Changing a nanobody against tubulin-specific chaperone A

The target is tubulin-specific chaperone A from Acytosteliales: MVLVSKSSTLASDLNRNLKVKIDSLKRLEKDYKYYQKELEEQKNTVQQFKNDSTKDEYDVKKQVEILDENKTMIIDTVKRLTDSVNILTDFLDDNQDKTESLEQYNEALELVERLYSEYLDGN

The starting nanobody is: QVQLQESGGGLVQAGGSLRLSCAASERTLSKYSVGWFRQGPGKEREFAAAIHRLVRITYYADSVKGRFTISRDNDKNTVYLQMNSLKPDDTAVYYCAAARGKSLELLKLEEGFDYWGQGTQVTVSS

A model of the two together, with the target as the first chain:
């Protein structure tokens, strides 16, 4: 077992923390894309049930309830994505003299910029 | 400590454009997030735009989105507010403000900024 200096151990801890935050954002983006796809599919299902003479008012209502649940999941996921972008940005900013030397520093900056531009509130 | 000075204000006709500049007393403005706020006649000061110090993330109030563009030129130690398609309602004193190490969510609030300029008047005539 190789002993590492206290400085190397701190850099290793920061790098792990940064990786966790990056991975969390990537998972949230995947979740958002999944819920978007699910929402579009459910919209089609609601329309199909409305046009289907074998479906009654209760059948349609159940599908509309599922659609409303999908919309809620999207809202929640956007909020979690926003919060996680803020957390990562604060992490990079608060410790910039140490984080700017980390292996994944530039990846984290690019990820934050892209996620904000594509999903949150760009220009 | 940083001292901020706005410039580029003036009188312009509706539909016109102006570019405001925010410069610092020292060549360290790149170390700060910068925001623009404005105060119209008889109104409270309100957020207009901001740019984060570390990442290229910009924020805009809904009332200016699509018409105003905030940008940073670190070589010139200056932050700009390009204002296009100006309306009489854009008439205000425009203030630049700077913050060190603030989270993204604070950059839309006056409380998120530590240093303030004296303001520059923008007047949009009909």
């Amino acid at each position: 077992m190789v002993l590492v200096s206290k400085s190397s151990t701190l850099a290793s801890d920061l790098n792990r923390n940064l990786k966790v935050k990056i991975d969390s954002l990537k998972r949230l983006e995947k979740d958002y894309k999944y819920y978007q796809k699910e929402l579009e599919e459910q919209k089609n299902t609601v329309q199909q049930f409305k046009n289907d003479s074998t479906k009654d008012e209760y059948d349609v209502k159940k599908q509309v309830e599922i659609l409303d649940e999908n919309k809620t999941m999207i809202i929640d996921t956007v909020k979690r994505l926003t919060d996680s972008v803020n957390i990562l940005t604060d992490f990079l900013d608060d410790n910039q003299d140490k984080t700017e030397s980390l292996e994944q520093y530039n990846e984290a900056l690019e990820l934050v910029e892209r996620l904000y531009s594509e999903y949150l509130d760009g220009n | 400590q940083v001292q901020l000075q706005e410039s580029g204000g003036g009188l312009v006709q509706a539909g016109g454009s102006l570019r405001l500049s925010c410069a610092a007393s020292e060549r360290t403005l790149s170390k700060y997030s910068v925001g623009w706020f404005r105060q119209g006649p008889g109104k409270e000061r309100e957020f207009a735009a901001a740019i984060h110090r570390l990442v290229r993330i910009t924020y805009y109030a809904d009332s200016v989105k699509g018409r105003f563009t905030i940008s940073r030129d670190n070589d010139k130690n200056t932050v700009y507010l390009q204002m296009n398609s100006l309306k009489p309602d854009d008439t205000a004193v425009y203030y630049c403000a700077a913050a060190r190490g603030k989270s993204l969510e604070l950059l839309k609030l006056e409380e998120g900024f530590d240093y303030w300029g004296q303001g520059t008047q923008v007047t949009v005539s009909s």

The site is largely helical, mixing acidic target residues such as Asp90, Asp93 and Glu113 with hydrophobic ones such as Leu92, Leu109 and Tyr116. The nanobody initially meets it mainly through its CDR2 loop. Numbering runs sequentially along each chain and follows no antibody scheme. All structures and binding effects here are inferred by computation, not observed.

1. Can asparagine in place of Gly101 and arginine in place of Ser103, both in CDR3, be regarded as beneficial? Result: No, they are predicted to be inconsequential. The original residues only graze the target around Asp90 and Asp93. The candidate cannot be placed reliably, so contacts offer no explanation, and the starting design remains the parent sequence.

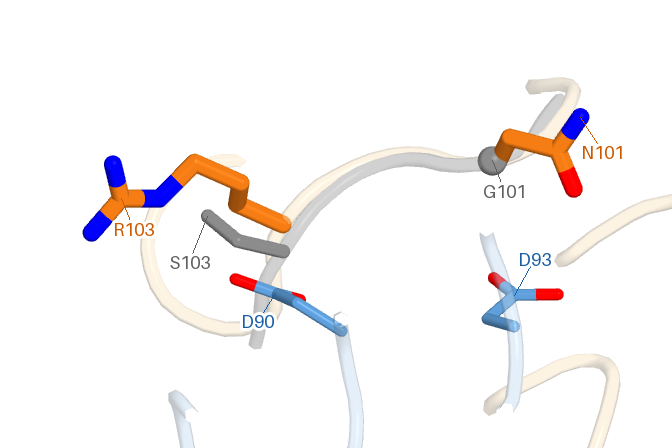
Arginine in place of Ser103 and asparagine in place of Gly101, with old side chains gray, new ones orange, and target Asp90 and Asp93 blue. Dashes in these pictures mark polar contacts in a single prediction; the text goes by what most predictions agree on, which may be fewer bonds.

2. Is tryptophan in place of Arg53, in CDR2, an upgrade or a downgrade for binding? Result: A predicted downgrade. Arg53 forms a salt bridge with target Asp93 and a hydrogen bond to target Gln96. The tryptophan's position is uncertain, but a bulky, uncharged ring plausibly suits this polar spot poorly.

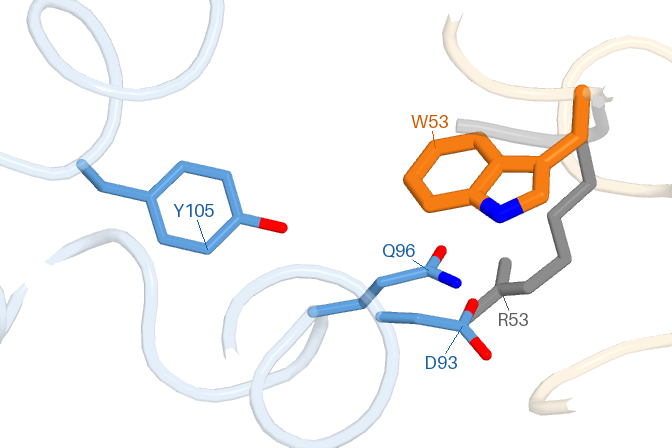
Tryptophan in place of Arg53, near target Asp93, Gln96 and Tyr105.

3. Will the target be bound less tightly with aspartate in place of Leu54, isoleucine in place of Val55 and valine in place of Ile57? Result: Yes, less tightly, as modelled. In the parent sequence, these CDR2 residues cover target Leu92, Leu109, Val112 and Tyr116. No dependable structure emerges; burying a negative charge beside target Asp93 is a likely problem, though the changes are not separated.

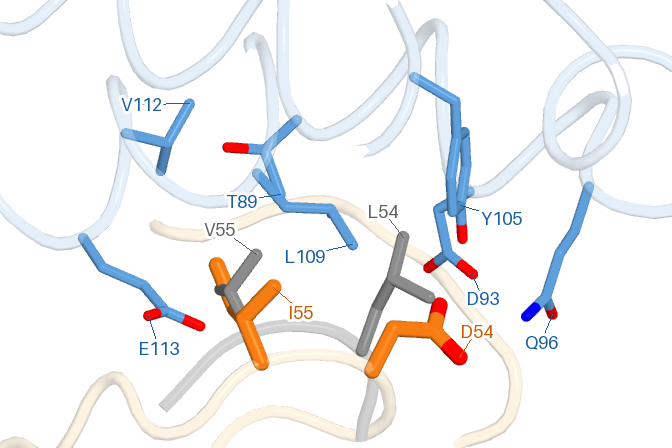
Aspartate in place of Leu54 and isoleucine in place of Val55, overlaid on the parent's pose near target Asp93, Leu109 and Val112.

4. Does binding benefit from leucine in place of His52, glutamine in place of Thr58 and threonine in place of Leu104? Result: No, the set is computed to be detrimental. In CDR2, His52 hardly reaches the target, while Thr58 hydrogen-bonds to target Asn123. In CDR3, Leu104 rests on target Asn86 and Thr89. Lost packing may contribute, but the new arrangement is unresolved.

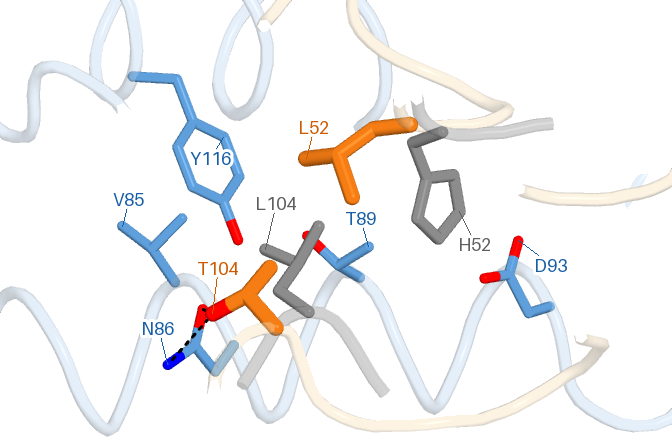
Threonine in place of Leu104 and leucine in place of His52, near target Asn86, Thr89 and Asp93.

5. Is the candidate with asparagine in place of Arg53 and serine in place of Gly112 an upgrade or a downgrade? Result: Neither; a sideways move is predicted. Asn53 hydrogen-bonds to target Asp93, so a salt bridge from this position appears dispensable. Binder position 112, in CDR3, makes no lasting contact either way. Elsewhere, contacts with target Asn123 disappear, as does Leu104's packing against target Asn86. The parent sequence stays.

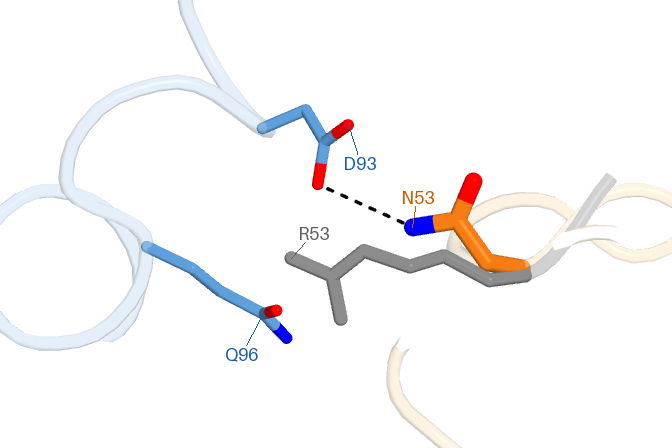
Asparagine in place of Arg53, near target Asp93 and Gln96.

6. Will binding loosen with methionine in place of Arg53, valine in place of Leu54 and leucine in place of Thr58? Result: Yes, it is expected to loosen. CDR2 gives up the polar groups that bond to target Asp93, Gln96 and Asn123, and shortens the side chain lying against target Leu92 and Leu109. Any of these could matter, and there is no trustworthy pose to consult.

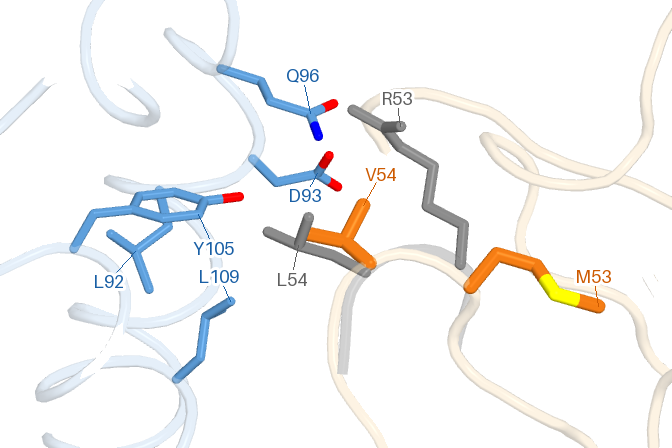
Valine in place of Leu54 and methionine in place of Arg53, overlaid on the parent's pose near target Leu92, Asp93 and Gln96.

7. Can glycine in place of Leu54 be regarded as beneficial? Result: No, it is predicted to be detrimental. Leu54 nestles among target Leu92, Asp93, Gln96 and Leu109. Although the candidate's placement is uncertain, glycine has no side chain to fill that space, so this lone change suggests that the leucine's packing matters.

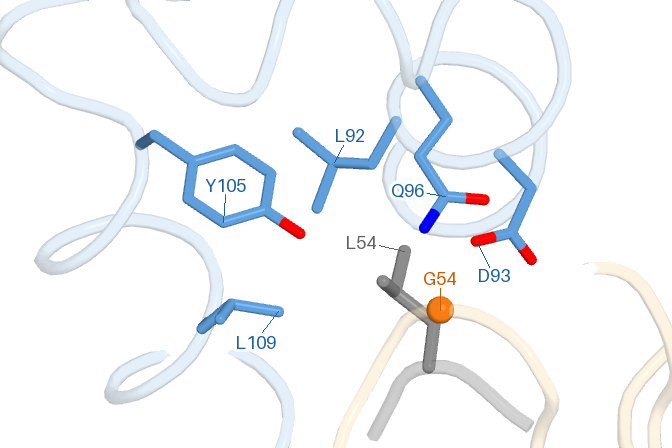
Glycine in place of Leu54, near target Leu92, Gln96 and Leu109.

8. Do asparagine in place of Arg53, glycine in place of Lys102 and arginine in place of Ser103 make an upgrade or a downgrade? Result: A predicted upgrade, and all three enter the parent sequence. Asn53 again trades the salt bridge to target Asp93 for a hydrogen bond, and contacts with target Asn123 are lost. Gly102 gives up only glancing contacts. Arg103 reaches much farther than serine, pairing with target Asp83 and lying against target Asn86. That seems the likeliest gain, although the same arginine brings no benefit in the first candidate's setting.

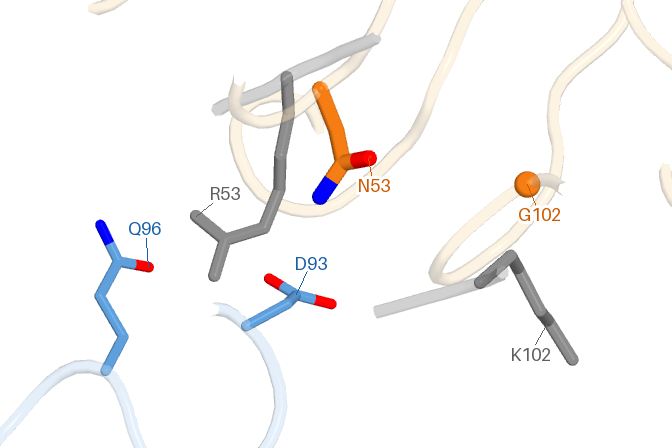
Asparagine in place of Arg53 and glycine in place of Lys102, near target Asp93 and Gln96.

9. Will the target be held less tightly with aspartate in place of Leu54 and asparagine in place of Arg56? Result: Yes, far less tightly, by prediction. Leu54 sits against target Leu92, Asp93 and Leu109, while Arg56 has a backbone hydrogen bond with target Glu113. With no reliable structure, charge at position 54 is again a suspect, but the second change may share the blame.

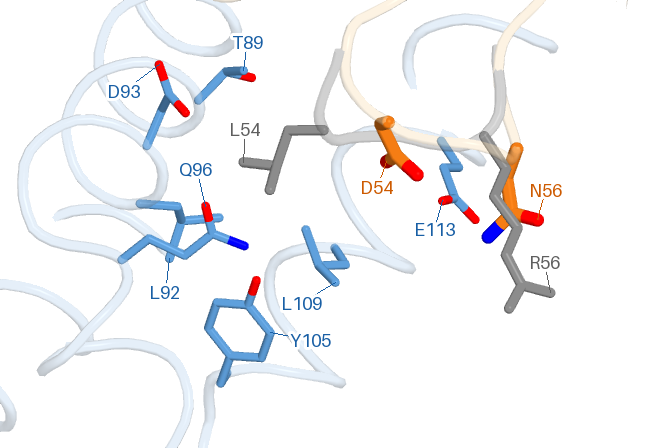
Aspartate in place of Leu54 and asparagine in place of Arg56, overlaid on the parent's pose near target Asp93, Leu109 and Glu113.

10. Is it beneficial to put glutamine in place of Leu54, methionine in place of Ile57 and tryptophan in place of Tyr59? Result: No, the modelled effect is detrimental. Met57 and Trp59 preserve CDR2's packing against target Tyr116. Gln54 adds hydrogen bonds to target Asp93, Tyr105 and the Leu92 backbone, but loses touch with Leu109. Polar groups must shed water to bind, so the new bonds may not repay the lost hydrophobic contact.

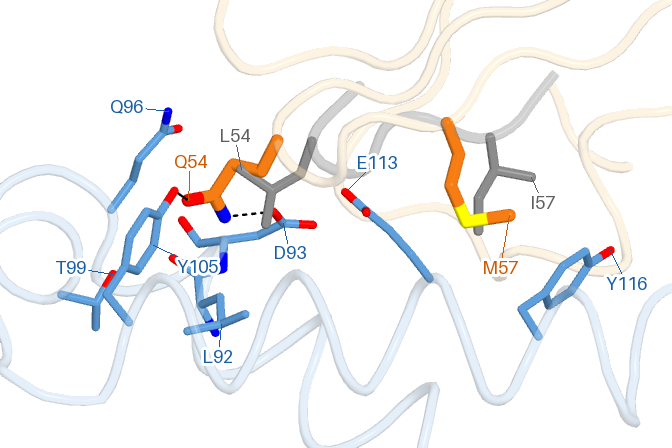
Glutamine in place of Leu54 and methionine in place of Ile57, near target Leu92, Asp93, Tyr105 and Tyr116.

11. Is the candidate with aspartate in place of Ile57, lysine in place of Arg103 and isoleucine in place of Glu105 an upgrade or a downgrade? Result: A large predicted downgrade. Ile57 lies against target Glu113 and Tyr116, where an acid could be repelled. In CDR3, Arg103 pairs with target Asp83, and Glu105 makes a hydrogen bond to target Asn86 that isoleucine's side chain cannot. The new contacts are unknown, and no single cause can be assigned.

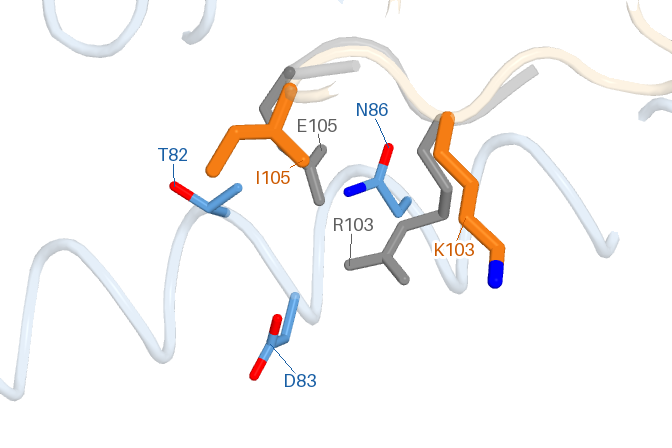
Isoleucine in place of Glu105 and lysine in place of Arg103, overlaid on the parent's pose near target Thr82, Asp83 and Asn86.

12. Will the target be bound less tightly with valine in place of Ala99, in CDR3? Result: No, more tightly, as computed, and the change is kept. Neither residue has a stable contact with the target. Binder Lys31 gains a hydrogen bond to the backbone of target Asp93, so valine may act through loop shape; its own contacts do not explain the gain.

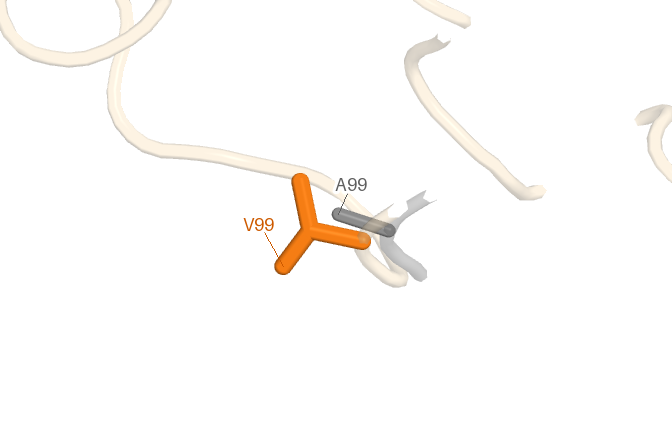
Valine in place of Ala99, with no target residue close enough to draw.

13. Can proline in place of Arg103 be considered beneficial? Result: No, it is predicted to be strongly detrimental. Proline cannot reproduce the salt bridge to target Asp83 and has little reach toward target Asn86. It may also distort CDR3, though the candidate yields no convincing pose.

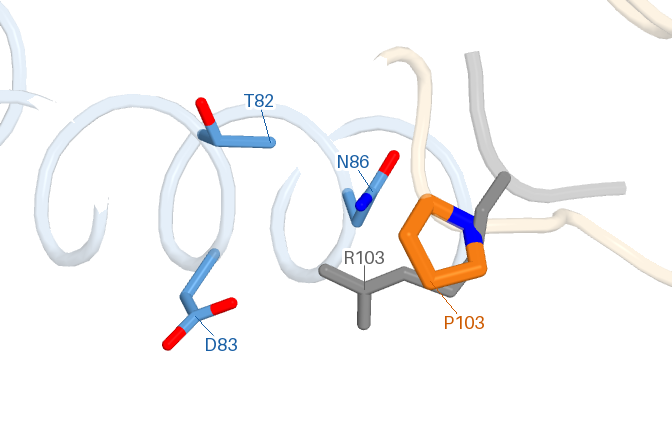
Proline in place of Arg103, near target Thr82, Asp83 and Asn86.

14. Is serine in place of Arg103, restoring the starting residue, an upgrade or a downgrade? Result: A large downgrade, as modelled. Serine loses the salt bridge to target Asp83 and merely brushes target Asn86. Because serine lacks proline's backbone constraint, the two candidates together point to the arginine side chain itself.

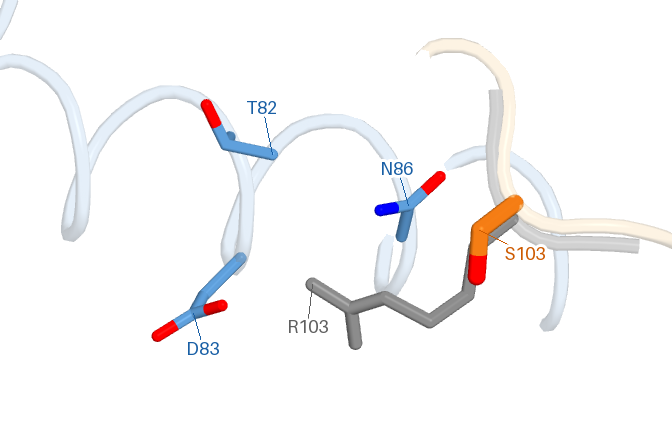
Serine in place of Arg103, near target Thr82, Asp83 and Asn86.

15. Will binding weaken with threonine in place of Ser33 and asparagine in place of Gly101? Result: No, it is predicted to tighten, and both changes are kept. Position 33, in CDR1, still has no persistent contact. Where glycine only skims target Asp93, Asn101 hydrogen-bonds to target Asp90 and Asp94. Binder Arg100 takes over from Lys31 in pairing with target Asp93; binder His52 and Tyr59 gain packing against target Tyr116 and Leu120, respectively, while Arg56 loses its packing against target Glu113. Asn101 also appears in the first candidate, so any benefit it brings probably depends on its neighbours.

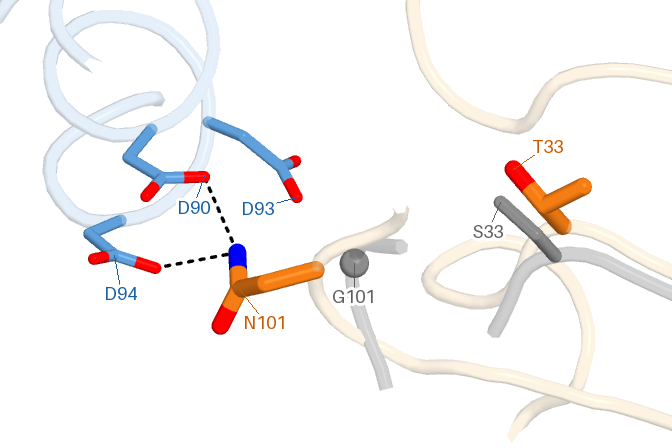
Asparagine in place of Gly101 and threonine in place of Ser33, near target Asp90, Asp93 and Asp94.

This last candidate is the best overall, predicted to bind far better than the start. It carries Thr33, Asn53, Val99, Asn101, Gly102 and Arg103: QVQLQESGGGLVQAGGSLRLSCAASERTLSKYTVGWFRQGPGKEREFAAAIHNLVRITYYADSVKGRFTISRDNDKNTVYLQMNSLKPDDTAVYYCAAVRNGRLELLKLEEGFDYWGQGTQVTVSS

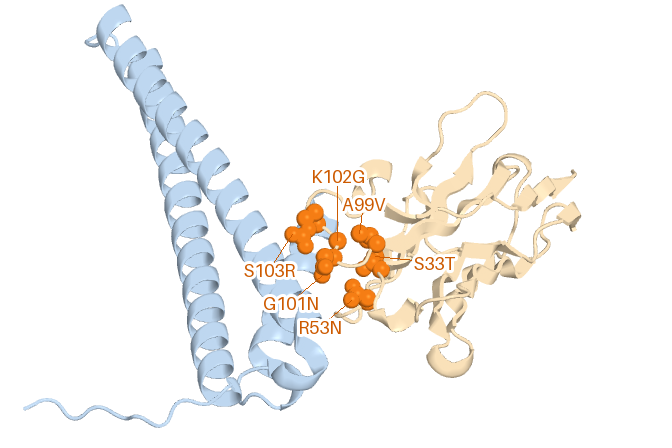
The final complex, with the target pale blue, the binder pale orange and side chains that differ from the start as orange spheres.

What, then, does this target want? The predictions favor hydrophobic side chains along its helices: binder Leu54 against target Leu92 and Leu109, Val55 against target Val112, and Ile57, Tyr59, Leu104 and Leu107 around target Tyr116 and Leu120. Of these, only Leu54 is tested alone.

Facing the target's acidic stretch, they favor positive charges and hydrogen-bond donors. Binder Arg103 has the strongest support, lying against target Asn86 and pairing with target Asp83 or, in the final model, Asp90. Binder Asn53, Arg100 and Asn101 between them engage target Asp90, Asp93 and Asp94, while Val99 seems to help indirectly. The predictions discourage shrinking Leu54 or making it polar, putting tryptophan at position 53, and giving up Arg103. Less certainly, they also disfavor an acid at position 57.